Designing a minibinder against ribosomal protein bS20

The target is small ribosomal subunit protein bS20 from the SAR202 cluster.

Target sequence: MPAAKARRQSVKNSQRNGSVRTATRTSIGKALRSVEGGDVDAATTSVGDAIRSIDLAVRKGLMHRNAAARRKSRISARLNKLQNA

Starting binder sequence: SVEEELELLEKLDKLLTELLEEIKSGKLTKESVVRYTVKFGRILKKLPSEEAFEDIKKYFSKIPDEKAREKAIESIKRMYETAKKRKEAAEANQ

All structures and effects described here are computed predictions, and none has been checked at the bench.

For binding to the target, L9Y is predicted to be neutral. It replaces a leucine in the binder's first helix with a larger aromatic residue. Neither version settles into a reliable position on the target, so there are no contacts to compare. The starting design remains the template, meaning the best design so far, on which each mutant is built and against which it is judged.

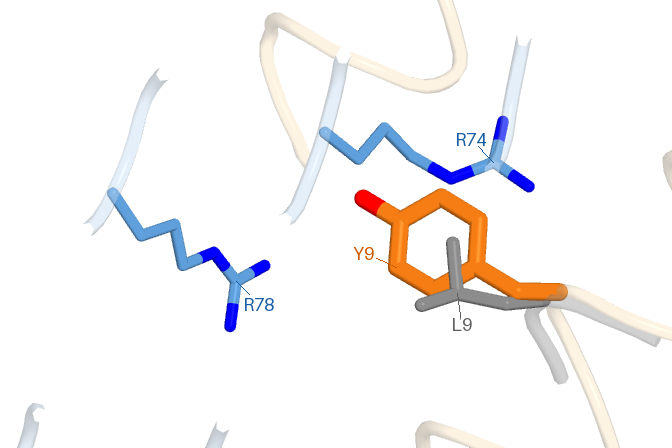
L9Y is shown near target R74 and R78, with the old side chain in gray, the new one in orange and target residues in blue. The close-ups each come from a single predicted structure, whose polar contacts are dashed; a bond that most other predictions lack is treated as absent in the text.

V2Y is predicted to lower affinity. It puts a bulky ring in place of a small branched side chain at the start of helix 1. The binder's placement is again uncertain before and after, so the contacts offer no explanation. The template keeps V2.

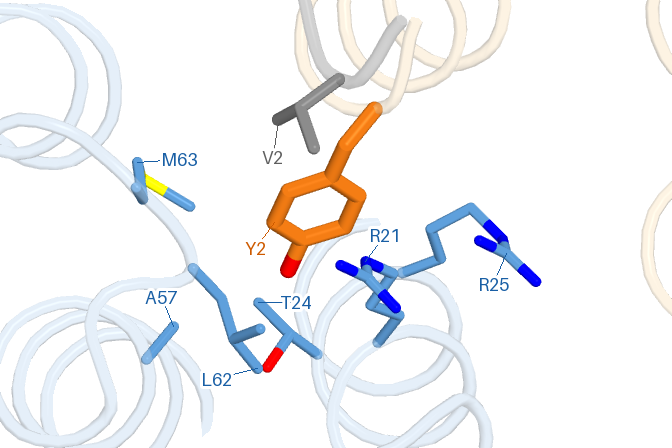
V2Y is shown with the old binder overlaid on the new pose, near target R21, T24, R25, A57, L62 and M63.

Y59D on the target: a probable improvement, according to the prediction. With tyrosine at this helix 3 position, the binder has no well-defined binding mode. With aspartate it has one, in which D59 forms a salt bridge with target R70. The target is rich in arginine and lysine, and a carboxylate plausibly gives the binder an anchor on that positive surface. This mutant becomes the template.

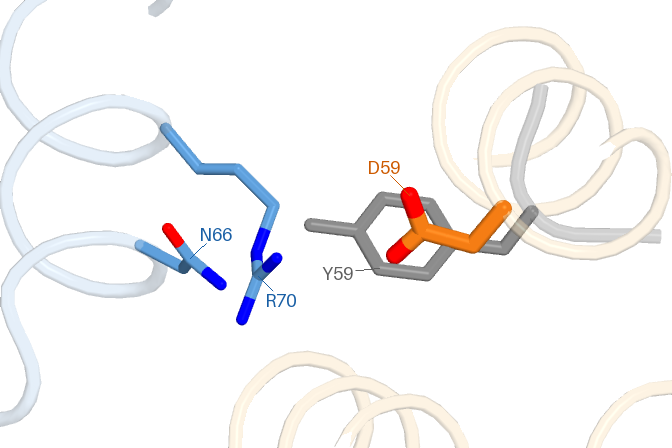
Y59D is shown with target N66 and R70.

Here's my read on E7D: the prediction points to a gain in affinity. In helix 1, E7 only grazes target R25, whereas D7 makes a salt bridge with it. The charge is unchanged, so the likely benefit is geometric, with a side chain one methylene shorter placing the carboxylate where the arginine can use it. D7 is carried forward.

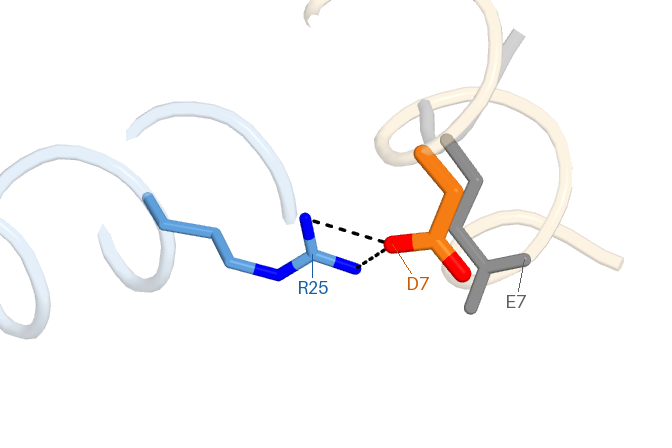
E7D is shown with target R25.

After T17D, the binder is predicted to bind much more tightly. Further along helix 1, T17 rests against target H64 and hydrogen bonds to target R70. D17 keeps the histidine contact and turns the hydrogen bond into a salt bridge. R70 can now be held from both helix 1 and helix 3, which may account for the size of the gain. D17 joins the template.

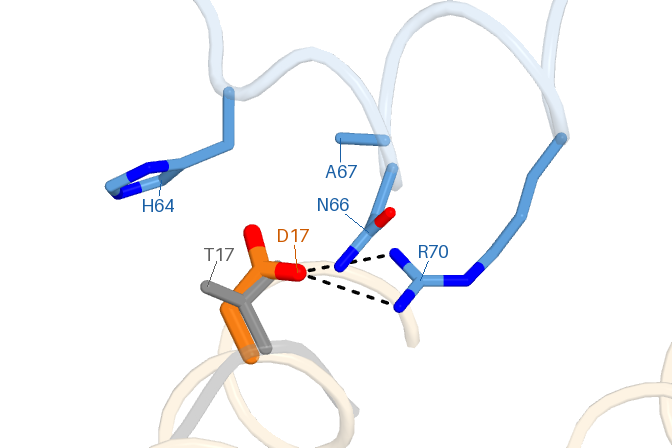
T17D is shown with target H64, N66, A67 and R70.

For binding, F40I is expected to be neutral. Position 40 is in the binder's second helix, and neither hydrophobic side chain makes lasting contact with the target. A salt bridge appears elsewhere, between binder E51 and target K81, but brings no clear overall benefit. The template stays as it is.

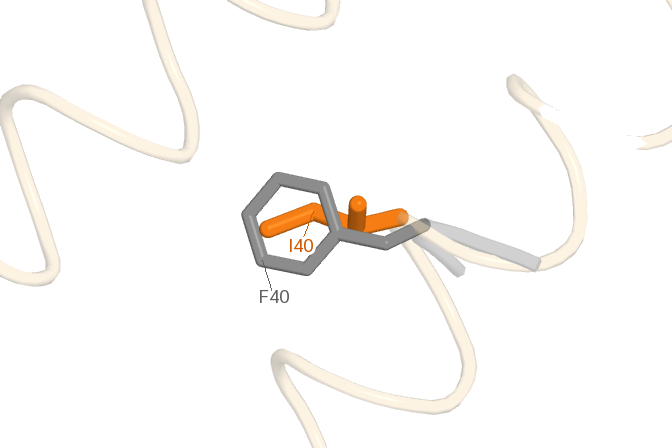
F40I is shown with no target residue close enough to draw.

L16Y comes out as affinity-lowering in the prediction. L16, in helix 1, lies against target R70, while the tyrosine contacts target N66 instead. Binder E5 gains a salt bridge with target R74, and binder E51 comes to rest against that arginine too. However, the binder loses its D13 bridge to R74, its D17 bridge to R70 and its L6 contact with target L32. The larger ring seems to shift the interface, trading useful contacts for poorer ones. L16 stays.

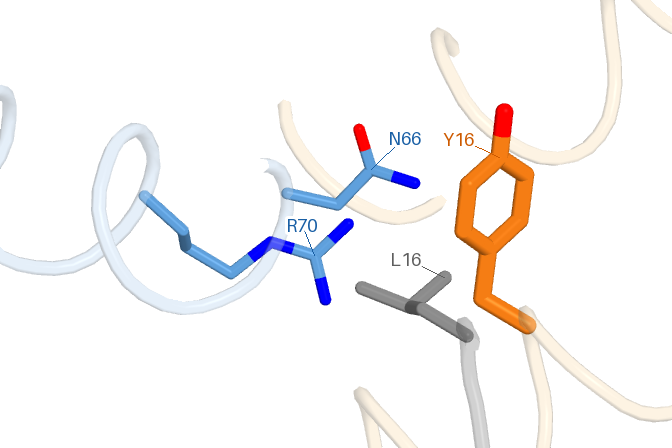
L16Y is shown with target N66 and R70.

P48A on the target: a probable wash, as modelled. This residue sits in the loop between binder helices 2 and 3. Removing a proline can loosen a backbone, but neither residue engages the target in any sustained way, and the mutation is not kept.

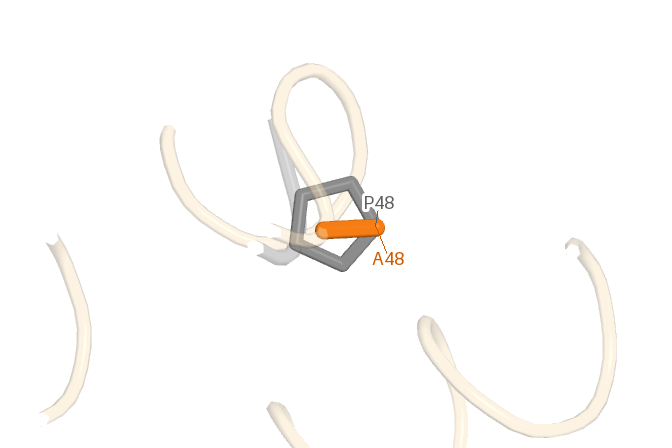
P48A is shown with no target residue within drawing range.

My read on K84L is that predicted affinity hardly changes. Removing a positive charge might seem useful against such a basic target, but this position in binder helix 4 has no persistent target contact as either lysine or leucine. Charge apparently matters little here, and the template retains K84.

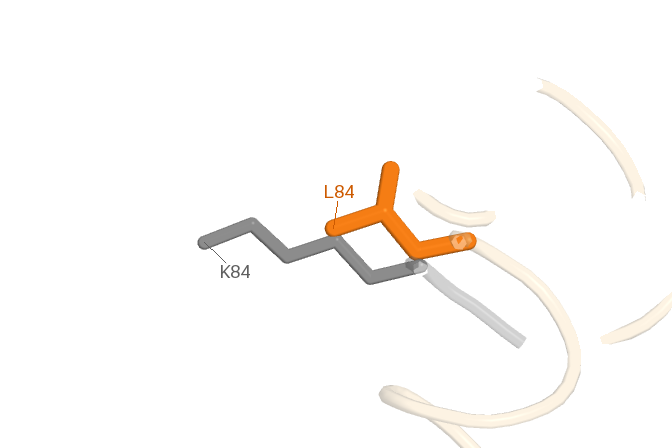
K84L is shown without target residues, as none lies close by.

After D13E, the binder is expected to bind far more loosely. D13, in the middle of helix 1, touches target A67 and forms salt bridges with target R70, R71 and R74. Glutamate keeps the A67 contact and the bridges to R70 and R74, and also presses against R70, but it loses R71. Further away, the bridge from binder E3 to target R33 disappears as well. The charge is identical, so I infer that the longer side chain fits this arginine cluster poorly and disturbs how the helix sits. D13 is retained.

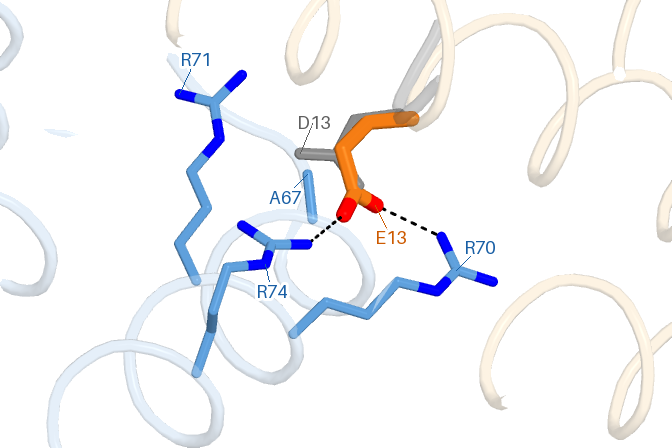
D13E is shown with target A67, R70, R71 and R74.

For binding to the target, E10R is predicted to be detrimental. E10, in helix 1, forms a salt bridge with target R25. The arginine gives that up and merely brushes target R71. Losing the acidic partner for R25 is the likely cost, and a positive side chain has little to pair with among these arginines. The template keeps E10.

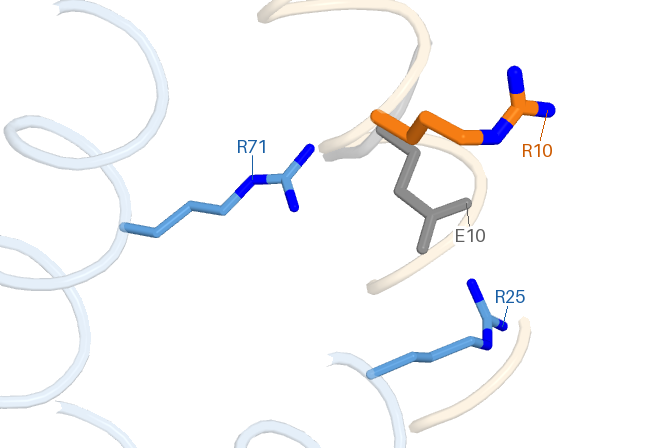
E10R is shown with target R25 and R71.

D13Q is predicted to be strongly affinity-lowering. Glutamine can hydrogen bond, but it cannot reproduce the aspartate's salt bridges to target R70, R71 and R74, and the binder no longer docks in a dependable way. Together with D13E, this suggests that the site needs a short acidic side chain, although glutamine changes both length and charge and so cannot separate the two. D13 stays.

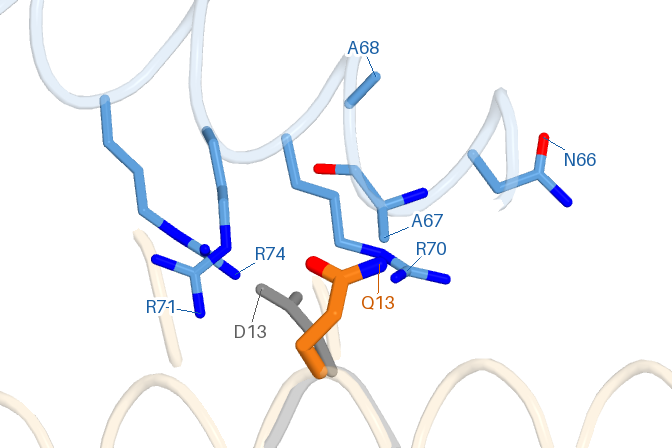
D13Q is overlaid on the earlier design's pose, near target N66, A67, A68, R70, R71 and R74.

L9F on the target: probably a wash, going by the prediction. Leucine and phenylalanine both lie against target R74, whose long side chain offers a surface for nonpolar contact. This helix 1 position seems to have room for a ring without profiting from it, which agrees with the earlier L9Y result. The template keeps leucine.

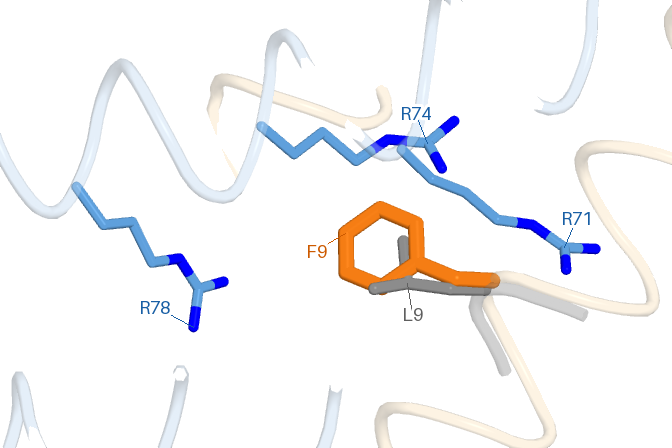
L9F is shown with target R71, R74 and R78.

Here's my read on F40I, S49A and D55N made together: a likely gain in computed affinity. Binder position 40 still stays clear of the target. In the loop before helix 3, S49 has no lasting contact, while A49 lightly touches target R78. In helix 3, D55 leans on target R70 and forms a salt bridge with target R74, whereas N55 leans on both and hydrogen bonds to R74. Binder E51 also gains a contact with R74.

Giving up a salt bridge is evidently affordable here, perhaps because binder D13 already supplies a charge partner for R74. F40I was neutral alone, but the other mutations were never tried separately, so the credit belongs to the combination. All three enter the template.

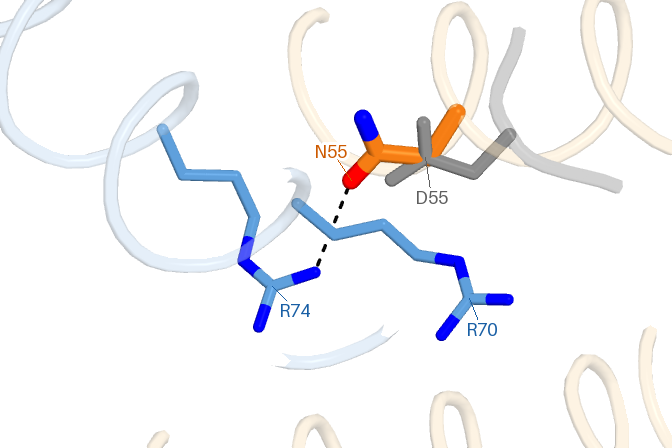
D55N is shown with target R70 and R74.

After E10Q, the binder is predicted to bind much more weakly. Glutamine is nearly the same size as glutamate but lacks the charge for the salt bridge to target R25, and the binding mode becomes uncertain. Both replacements at position 10 remove the acid and both do worse, which points to the charge as the important feature. The contacts don't explain why glutamine costs more than arginine did, and the two were made on different templates. E10 stays.

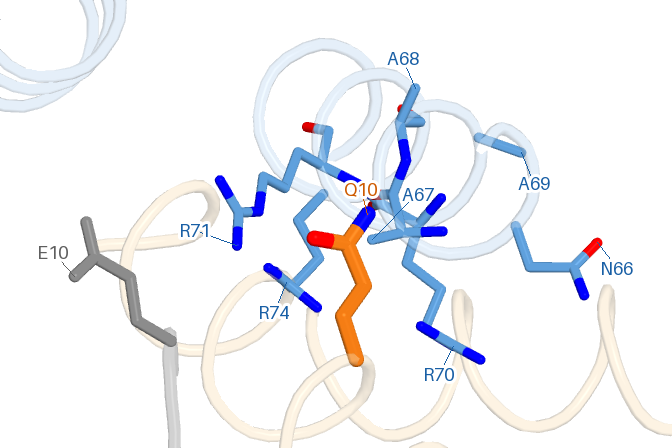
E10Q is overlaid on the earlier design's pose, with target N66, A67, A68, A69, R70, R71 and R74 drawn.

For binding, E50Y is expected to be severely detrimental. E50, at the start of binder helix 3, forms a salt bridge with target K81. With tyrosine there, the binder has no convincing placement. The lost charge pair is a plausible cause, though the ring's bulk could also contribute. The template keeps E50.

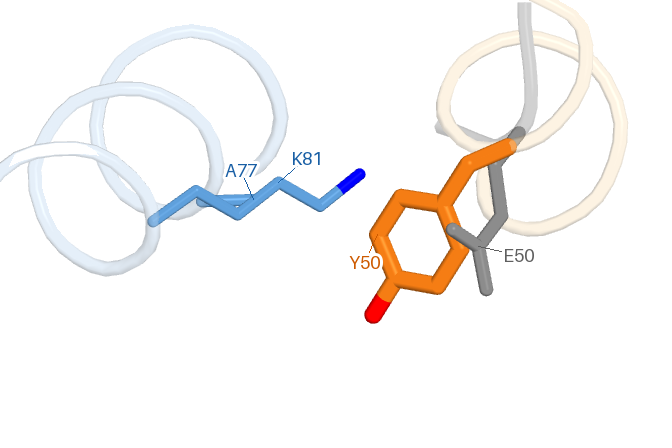
E50Y is overlaid on the earlier design's pose, near target A77 and K81.

D17N is predicted to lower affinity sharply. D17 sits against target H64 and pairs with target R70. Asparagine has almost the same shape but no charge, and with it the docked arrangement can no longer be trusted. Neutral threonine was also much poorer here, so the carboxylate's salt bridge to R70 looks like the deciding feature. D17 is retained.

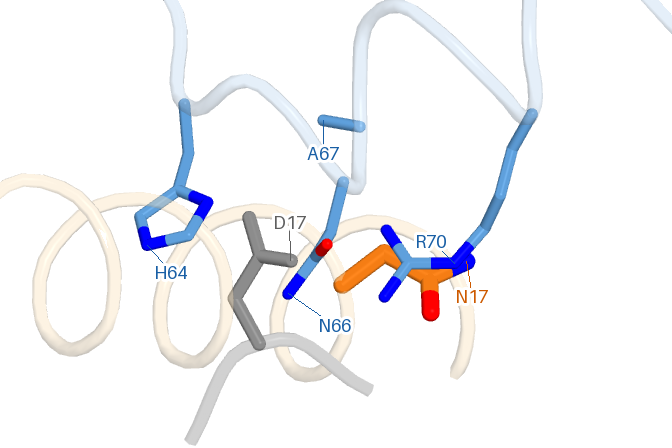
D17N is overlaid on the earlier design's pose, near target H64, N66, A67 and R70.

The best design overall is the template carrying E7D, T17D, F40I, S49A, D55N and Y59D. It is predicted to bind far better than the starting design, and its modelled interface is well defined.

Final binder sequence: SVEEELDLLEKLDKLLDELLEEIKSGKLTKESVVRYTVKIGRILKKLPAEEAFENIKKDFSKIPDEKAREKAIESIKRMYETAKKRKEAAEANQ

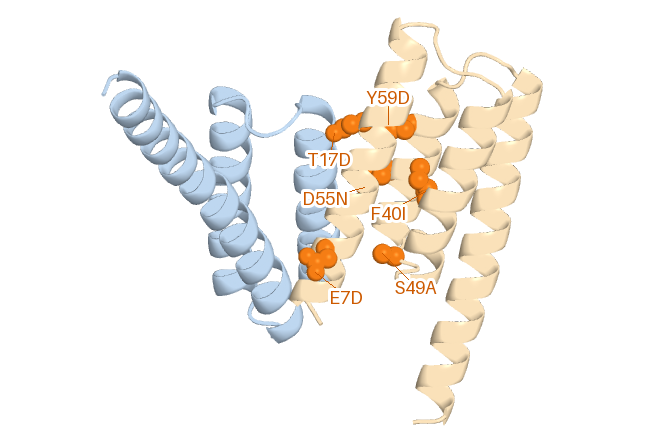
The final complex has the target in pale blue and the binder in pale orange, with side chains that differ from the start as orange spheres.

Against this target, the predictions favor well-placed acids on binder helices 1 and 3, facing a largely helical patch of arginines and a lysine. At the center, binder D13 pairs with target R70, R71 and R74, while binder D17 and D59 also engage R70. On one flank, binder E3, D7 and E10 gather around target R25, with E3 also reaching R33. On the other, binder E50 and E51 pair with target K81, and binder E5 and E51 with target R78, although E5 also sits near the like-charged target E36. Length matters along with charge, since aspartate is favored over glutamate at binder positions 7 and 13. Position 55 can be a neutral hydrogen-bonding asparagine, at least alongside F40I and S49A.

Modest nonpolar side chains fill in the modelled interface. Binder V2 meets target G29, L32 and R33, and binder L6 meets target R25, I28 and L32. Binder L9, L16 and L20 rest on target R74, R70 and N66, respectively. The predictions argue against removing the acid at binder positions 10, 13, 17 or 50, lengthening it at 13, or placing tyrosine at 2, 16 or 59, though the evidence at position 2 comes from a binder with no settled placement. A ring at position 9 is tolerated without benefit, and the single mutations tried away from the interface, at 40, 48 and 84, leave predicted binding about the same.